User: A leucine on one helix of my target, a HEPN domain-containing protein from Thermoprotei, sits ringed by side chains from a 94-residue minibinder.

Target: MSFLLENAKNFFHDANRDFEEGIWNLSVFRSEQALQLCVKYKLYTYLGDYTKTHNLKELLEALKRFENVNVDSLMVDFLTQSYMSKRYLPYVFSKETAEKVLKFVENLMKMLKCL

Starting binder: SSPAERRLAERIARAFDRIGDILGAGEPGAVESAYDRLAALDDADSSDGLRKAKRQLLDYLRKRIGSATPSQLDFLSFLHHDLARSTREQARRN

Structure prediction before any mutation:
Amino acid sequence: MSFLLENAKNFFHDANRDFEEGIWNLSVFRSEQALQLCVKYKLYTYLGDYTKTHNLKELLEALKRFENVNVDSLMVDFLTQSYMSKRYLPYVFSKETAEKVLKFVENLMKMLKCL
Amino acid sequence: SSPAERRLAERIARAFDRIGDILGAGEPGAVESAYDRLAALDDADSSDGLRKAKRQLLDYLRKRIGSATPSQLDFLSFLHHDLARSTREQARRN
């Protein structure tokens, strides 16, 4: 089951590479994927299984039953919507958007001990 | 893009910038004021993607009327300014 954790780390590293290469949209997408996998891994450690949903908000709500997860609800809504729609907005994400997302995901994954 | 399309994009971009300014200033009622202005924005001739983005921003604002934190106000402000930038850039490319 370390496959979930290893993939979470790999997606996070890929998101950083995308950011350094200036591929902002991909950096945002892979950041969100990394966080999803991290939360699924954590749920697996408590439950011996995990939900198959790709809805980050639902995954985080489920995790709150086992850990104190205090996260900004707007950023969670933003990331959940970005993944579910395959796009946040009809336009390209800015560097600043990608940077804010990357920092949020890094901090949360560290708190959850995925990093 | 046509001159009419560029004028539409600039009108919409300026509206997003103004809404971003309201949110960034953070005065009492900023989220409700931003929501009302965004809801009133005439986007009938705009792209489907822009109308979808407007709906997403309206939802974020609606959920935070009376309850937005300073950090959420800053991010909402940023999102509107970023959308303004993107709207102008898209029109320039067309």

What surrounds that leucine?

Advisor: Target L74 meets binder Y60 on helix 3, R64 in the following loop, and Q72, F75 and L76 on helix 4. Farther along, helix 4 reaches the target loop around Y91. All structures and outcomes here are computed predictions, untested by experiment. Each mutant edits the working design, meaning the best binder so far.

User: Which better describes R64Q: a stronger binder than the start, or a weaker one?

Advisor: A weaker one, by prediction. Binder R64 forms a salt bridge with target D77, hydrogen bonds to S73 and rests against L74. Neutral, shorter glutamine only grazes S73 and L74, and binder Q72 also loses its bond to S73. Binder K63 picks up the salt bridge, apparently without making up the loss.

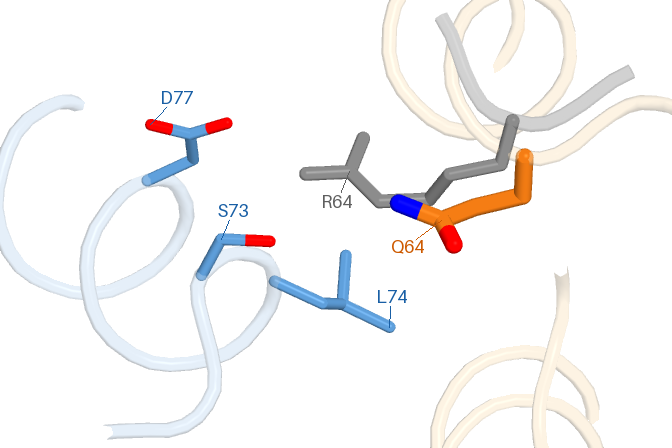
R64Q beside target S73, L74 and D77, with the old side chain gray, the new one orange and target residues blue. Each close-up shows one of several predicted models, with close polar atoms joined by dashes; the discussion ignores those that don't recur across predictions.

User: Is Q72K + F78R a better binder than the working design?

Advisor: No, it is predicted to be far poorer. Binder Q72 hydrogen bonds to target D72 and S73, while binder F78 lies against target E96, T97 and K100. With both positively charged, the binder has no reliable placement, and neither edit can be blamed alone.

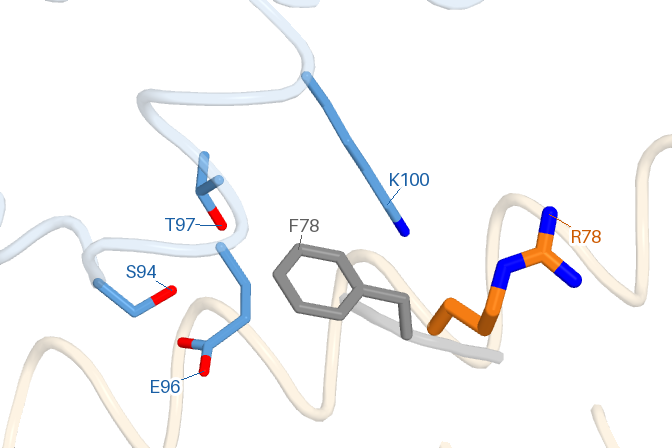
Binder F78R with target S94, E96, T97 and K100.

User: Would you expect S46L + L83V to help the binder engage?

Advisor: Yes, it is expected to help greatly. Binder loop position 46 makes no lasting target contact either way, and the smaller valine at 83 on helix 4 still meets target Y91. Elsewhere, binder F75 gains target T97 and V101, and binder Q72 settles against target D72 while losing its bond to S73. Helix 4 may sit more snugly, though the edits' shares are unknown. Both enter the working design.

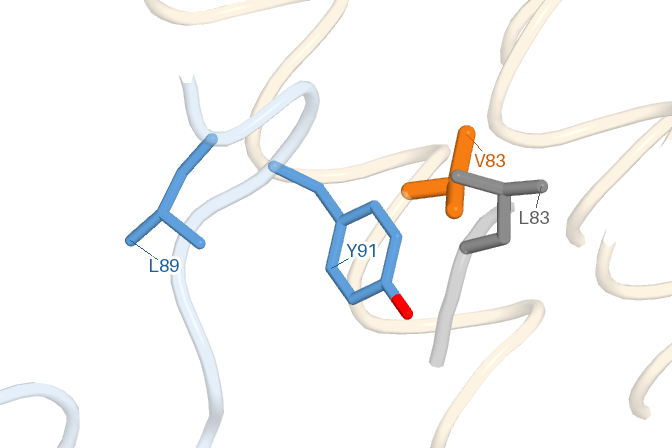
L83V with target L89 and Y91.

User: What outcome would you anticipate from L76A + R85W?

Advisor: A large decline in predicted binding. On helix 4, L76 touches target L74, and R85 now only brushes target V92 and S94. The mutant cannot be placed confidently. Alanine may uncover L74, or tryptophan may crowd the target loop.

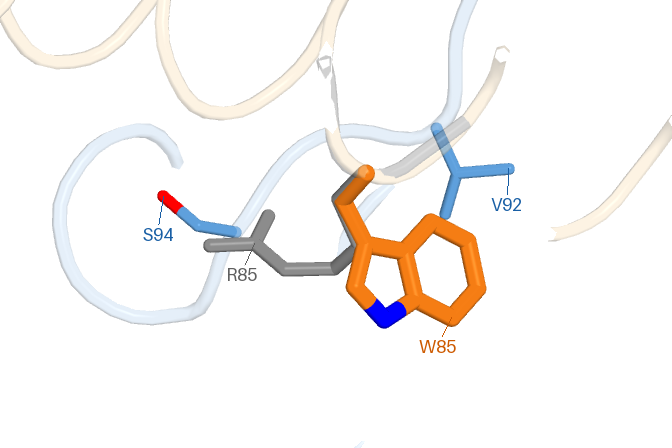
R85W, laid onto the earlier design's pose, with target V92 and S94.

User: Would R85G raise or lower binding?

Advisor: Lower it sharply, the prediction says. The faint contact with target V92 and S94 disappears, as does the packing of binder Q72 against target D72 and binder F75 against target V101. Binder S86 gains a hydrogen bond to the backbone of target P90. These small shifts hardly explain the drop; flexible glycine may destabilize helix 4.

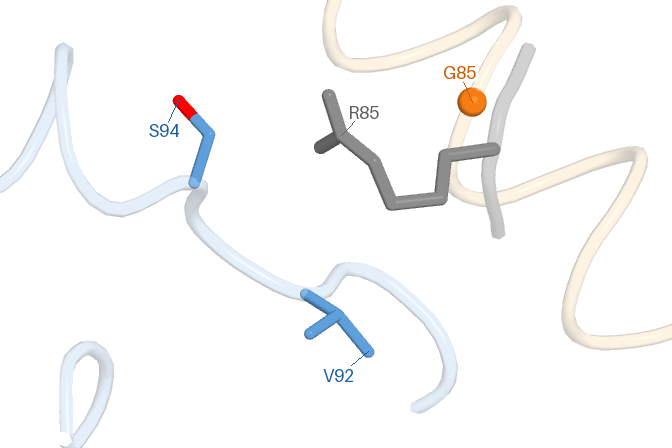
R85G with target V92 and S94.

User: Does Q72R improve affinity?

Advisor: No, computed affinity drops steeply. Binder Q72, early in helix 4, hydrogen bonds to target D72 and nestles against it and L74. Arginine might seem a natural partner for aspartate, yet no dependable pose emerges, suggesting that fit matters more here than opposite charge.

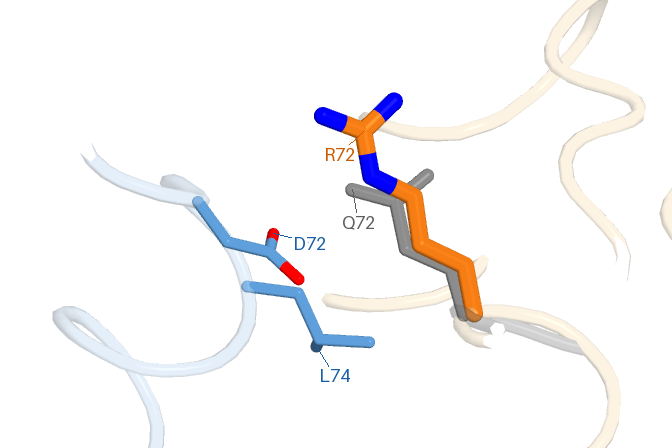
Q72R, laid onto the earlier design's pose, with target D72 and L74.

User: Is R64F stronger or weaker than the working design?

Advisor: Far weaker, as modelled, with no settled pose. Phenylalanine could in principle cover target L74, but it can supply neither arginine's hydrogen bond to S73 nor its salt bridge to D77. That probably makes it a poor match for this polar edge.

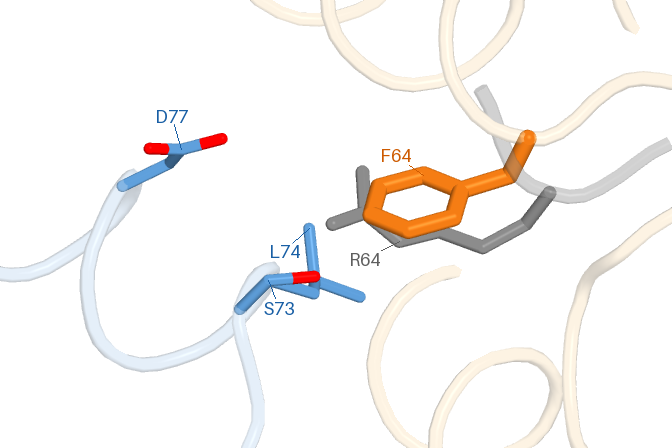
R64F with target S73, L74 and D77.

User: Is the F75D version a better binder?

Advisor: No, it is predicted to be much poorer. Binder F75 reaches from helix 4 into a largely nonpolar patch formed by target L74, M75, F78, T97, K100 and V101. The mutant's placement is uncertain, plausibly because aspartate removes the ring and brings a charge that is costly to bury.

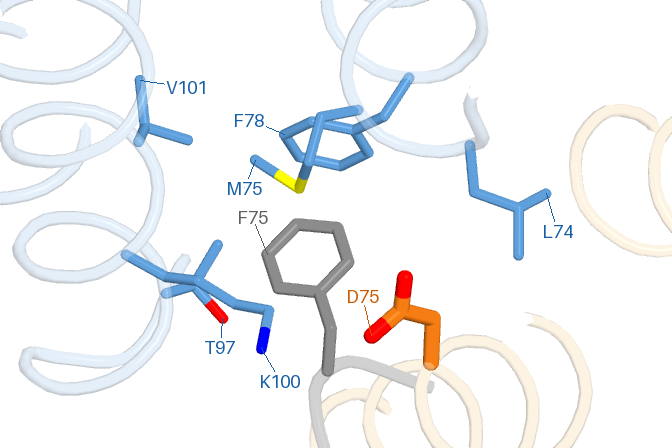
F75D with target L74, M75, F78, T97, K100 and V101.

User: Would L79S + D82E help engagement?

Advisor: No, it is expected to hinder it severely. On helix 4, L79 leans on target F78, while D82 hydrogen bonds to target T97 and to both the side chain and backbone of S94. No convincing pose remains. Serine gives up hydrophobic surface and glutamate may overshoot those partners, so either could be responsible.

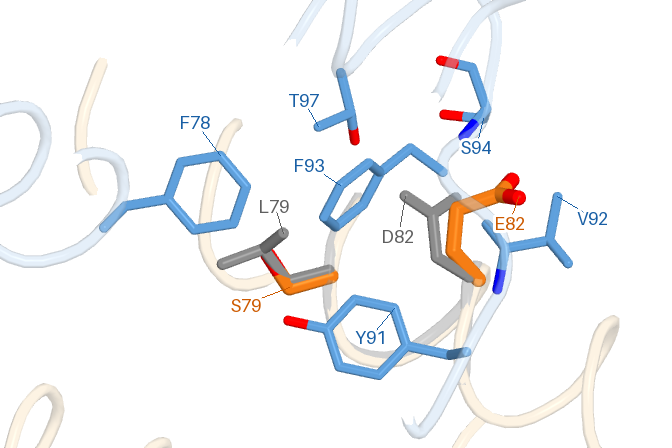
L79S + D82E, laid onto the earlier design's pose, with target F78, Y91, S94 and T97.

User: What would you anticipate from R64P + D82L?

Advisor: A steep predicted decline, leaving the binder's position unresolved. Proline cannot reproduce the bonds from binder R64 to target S73 and D77, and it constrains the loop. Leucine cannot accept the hydrogen bonds that binder D82 receives from target S94 and T97. Their separate costs are unknown.

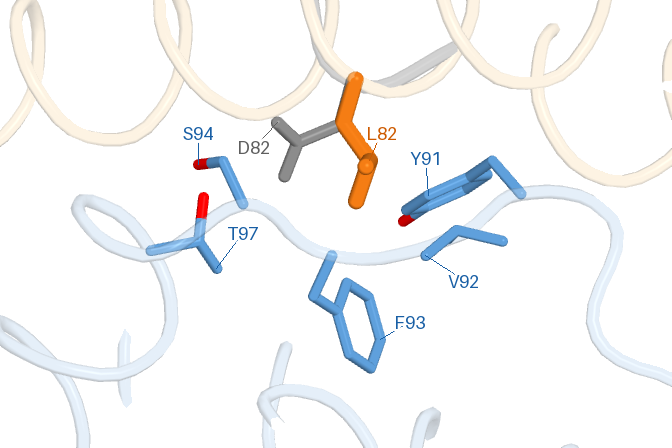
D82L, laid onto the earlier design's pose, with target Y91, V92, F93, S94 and T97.

User: Would F75L + L76K raise or lower binding?

Advisor: Lower it greatly, according to the prediction, which offers no trustworthy pose. Leucine stays hydrophobic but may underfill the space that binder F75 occupies, while lysine puts a charge where binder L76 covers target L74. Either might disrupt this nonpolar cluster.

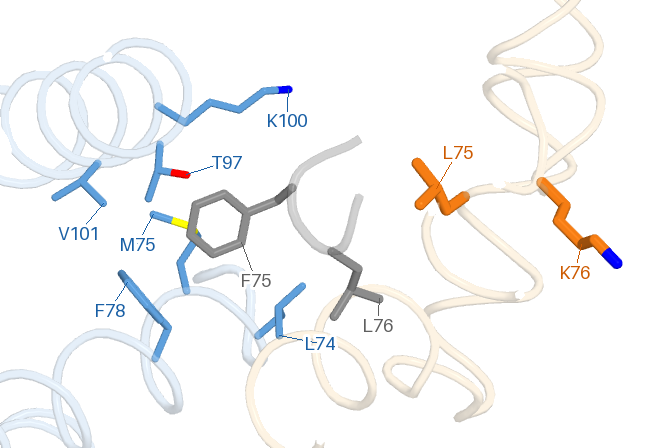
F75L + L76K, laid onto the earlier design's pose, with target L74, M75, F78 and V101.

User: Does F75Q improve affinity?

Advisor: No, modelled affinity falls a long way, and the binder finds no clear seat. Glutamine is neutral, so charge alone is unlikely to explain the F75D result. The patch around target M75, F78 and V101 seems to want a large nonpolar side chain.

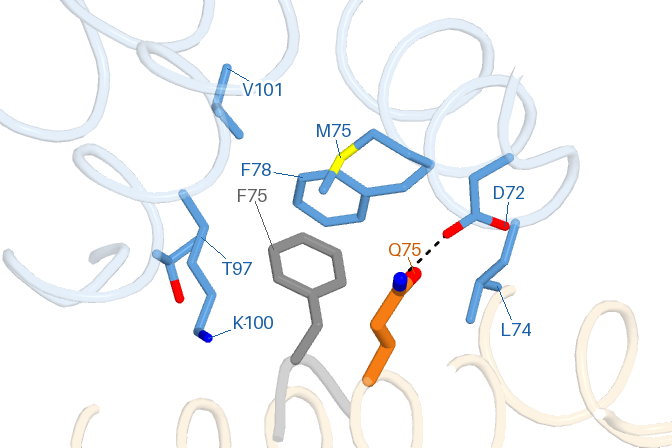
F75Q with target L74, M75, F78, T97, K100 and V101.

User: Which describes R64K: stronger or weaker?

Advisor: Weaker, by prediction. Lysine keeps the positive charge, the hydrogen bond to target S73 and the contact with L74, but loses the salt bridge to D77. Arginine's longer reach and forked tip probably let it serve these partners together, consistent with the other replacements here.

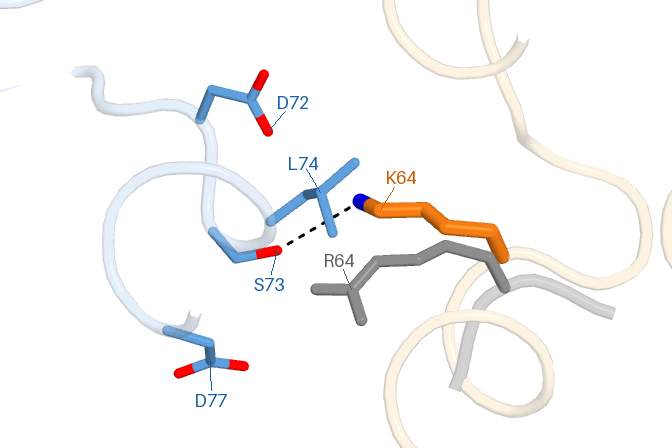
R64K with target D72, S73, L74 and D77.

User: Is G49D + F78S better than the working design?

Advisor: Yes, it is the better predicted binder. On helix 3, G49 scarcely reaches target P90, whereas aspartate rests against it. Binder S78 keeps the old ring's contact with target E96, gives up K100 and adds a hydrogen bond to T97. A small polar residue may suit that polar rim, though either edit could supply the gain. Both are carried forward.

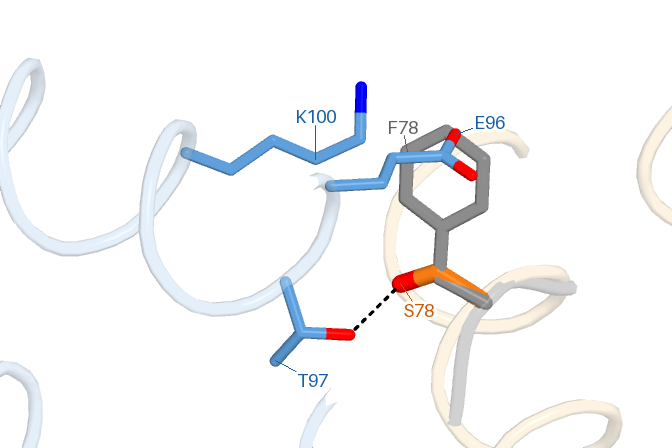
Binder F78S with target E96, T97 and K100.

User: Would you expect Q72A + S86W to help?

Advisor: No, it is expected to hinder engagement. Alanine loses the hydrogen bond to target D72 and only skims L74. Late in helix 4, where serine just brushes target V92, tryptophan lies against P90 and V92 and bonds to the P90 backbone. The backbone of binder D74 also gains a bond to target K100. Losing glutamine may outweigh these additions, but the edits are not separated.

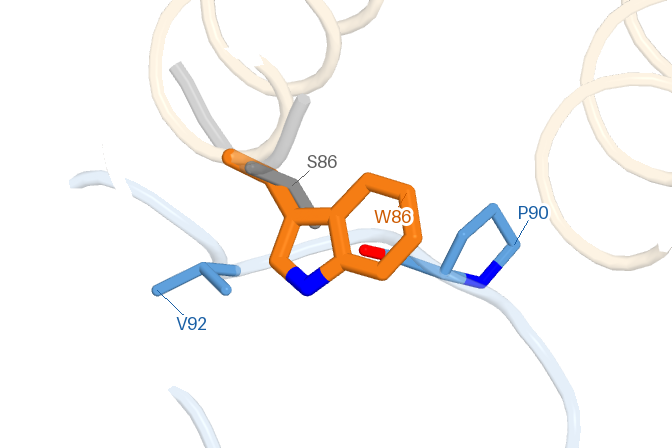
S86W with target P90 and V92.

User: What outcome would D82A + R85S bring?

Advisor: A large decline in computed binding. Alanine loses aspartate's hydrogen bonds to target S94 and T97, retaining only glancing contact with V92 and S94. Binder R85, which in this working design bonds to the target V92 backbone and touches S94, gives way to a serine with no stable contact. Together they probably loosen the hold on the target loop.

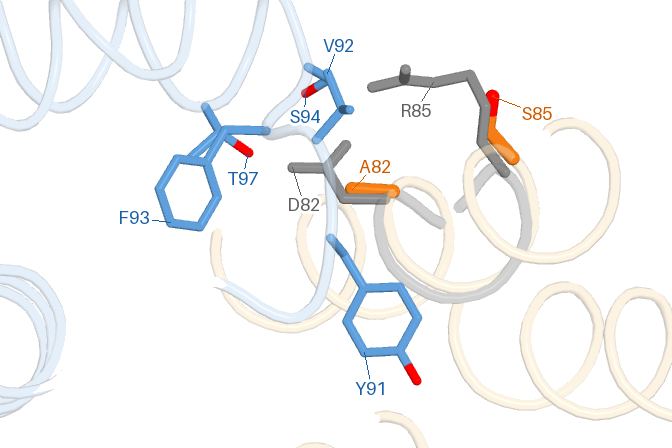
D82A + R85S with target Y91, V92, F93, S94 and T97.

User: Would Y60L raise or lower binding?

Advisor: Raise it, the prediction indicates. Leucine on helix 3 keeps tyrosine's contacts with target L74, D77 and F78 and adds Q81. Binder K52 now meets target P90, binder A53 meets target Y91, and the backbone of binder Q56 bonds to target Q81, although binder R85 loses its bond to V92. The smaller side chain may let helix 3 settle closer. The edit is kept.

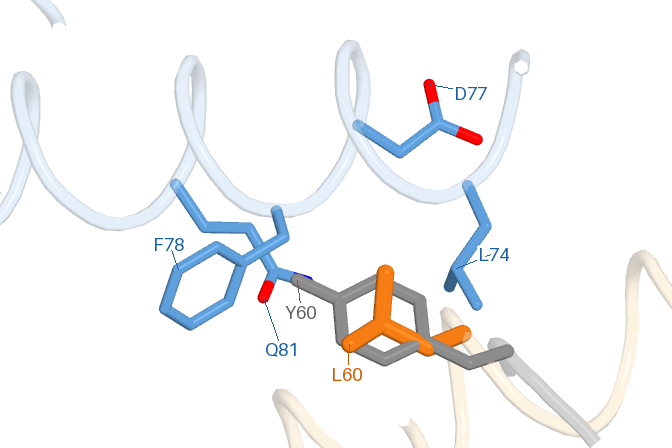
Y60L with target L74, D77, F78 and Q81.

User: Which design is best overall?

Advisor: The one carrying S46L + G49D + Y60L + F78S + L83V. It is predicted to bind far better than the start, with a confidently modelled interface.

Final binder: SSPAERRLAERIARAFDRIGDILGAGEPGAVESAYDRLAALDDADLSDDLRKAKRQLLDLLRKRIGSATPSQLDFLSSLHHDVARSTREQARRN

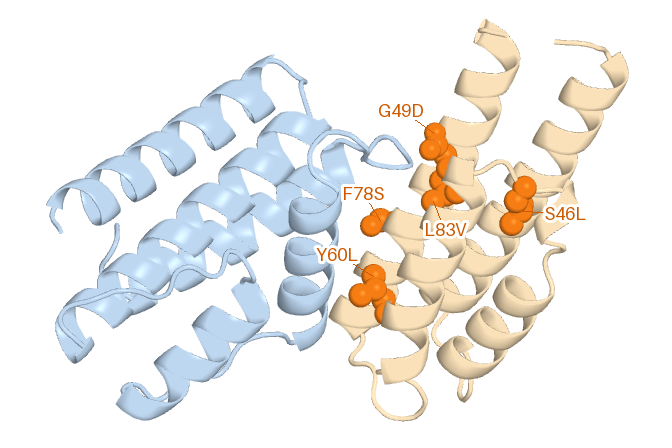
The final complex, with the target pale blue, the binder pale orange and side chains that differ from the start as orange spheres.

User: What does this target want from a binder?

Advisor: The predictions favor a nonpolar center with closely fitted polar groups around it. At the center, they favor phenylalanine at binder position 75, with leucines at 60, 76 and 79 covering target L74 and F78. Around it, they favor binder R64 for target S73 and D77, binder Q72 for target D72, and binder D82 for target S94 and T97. Binder V83 against target Y91, D49 against target P90 and S78 near target T97 also belong to favored designs, though support for these, as for binder L76, L79 and D82, comes only from paired edits.

The predictions argue against polar residues at binder position 75, glycine at 85 within the helix, and relying on charge alone, as with lysine at 64 or arginine at 72.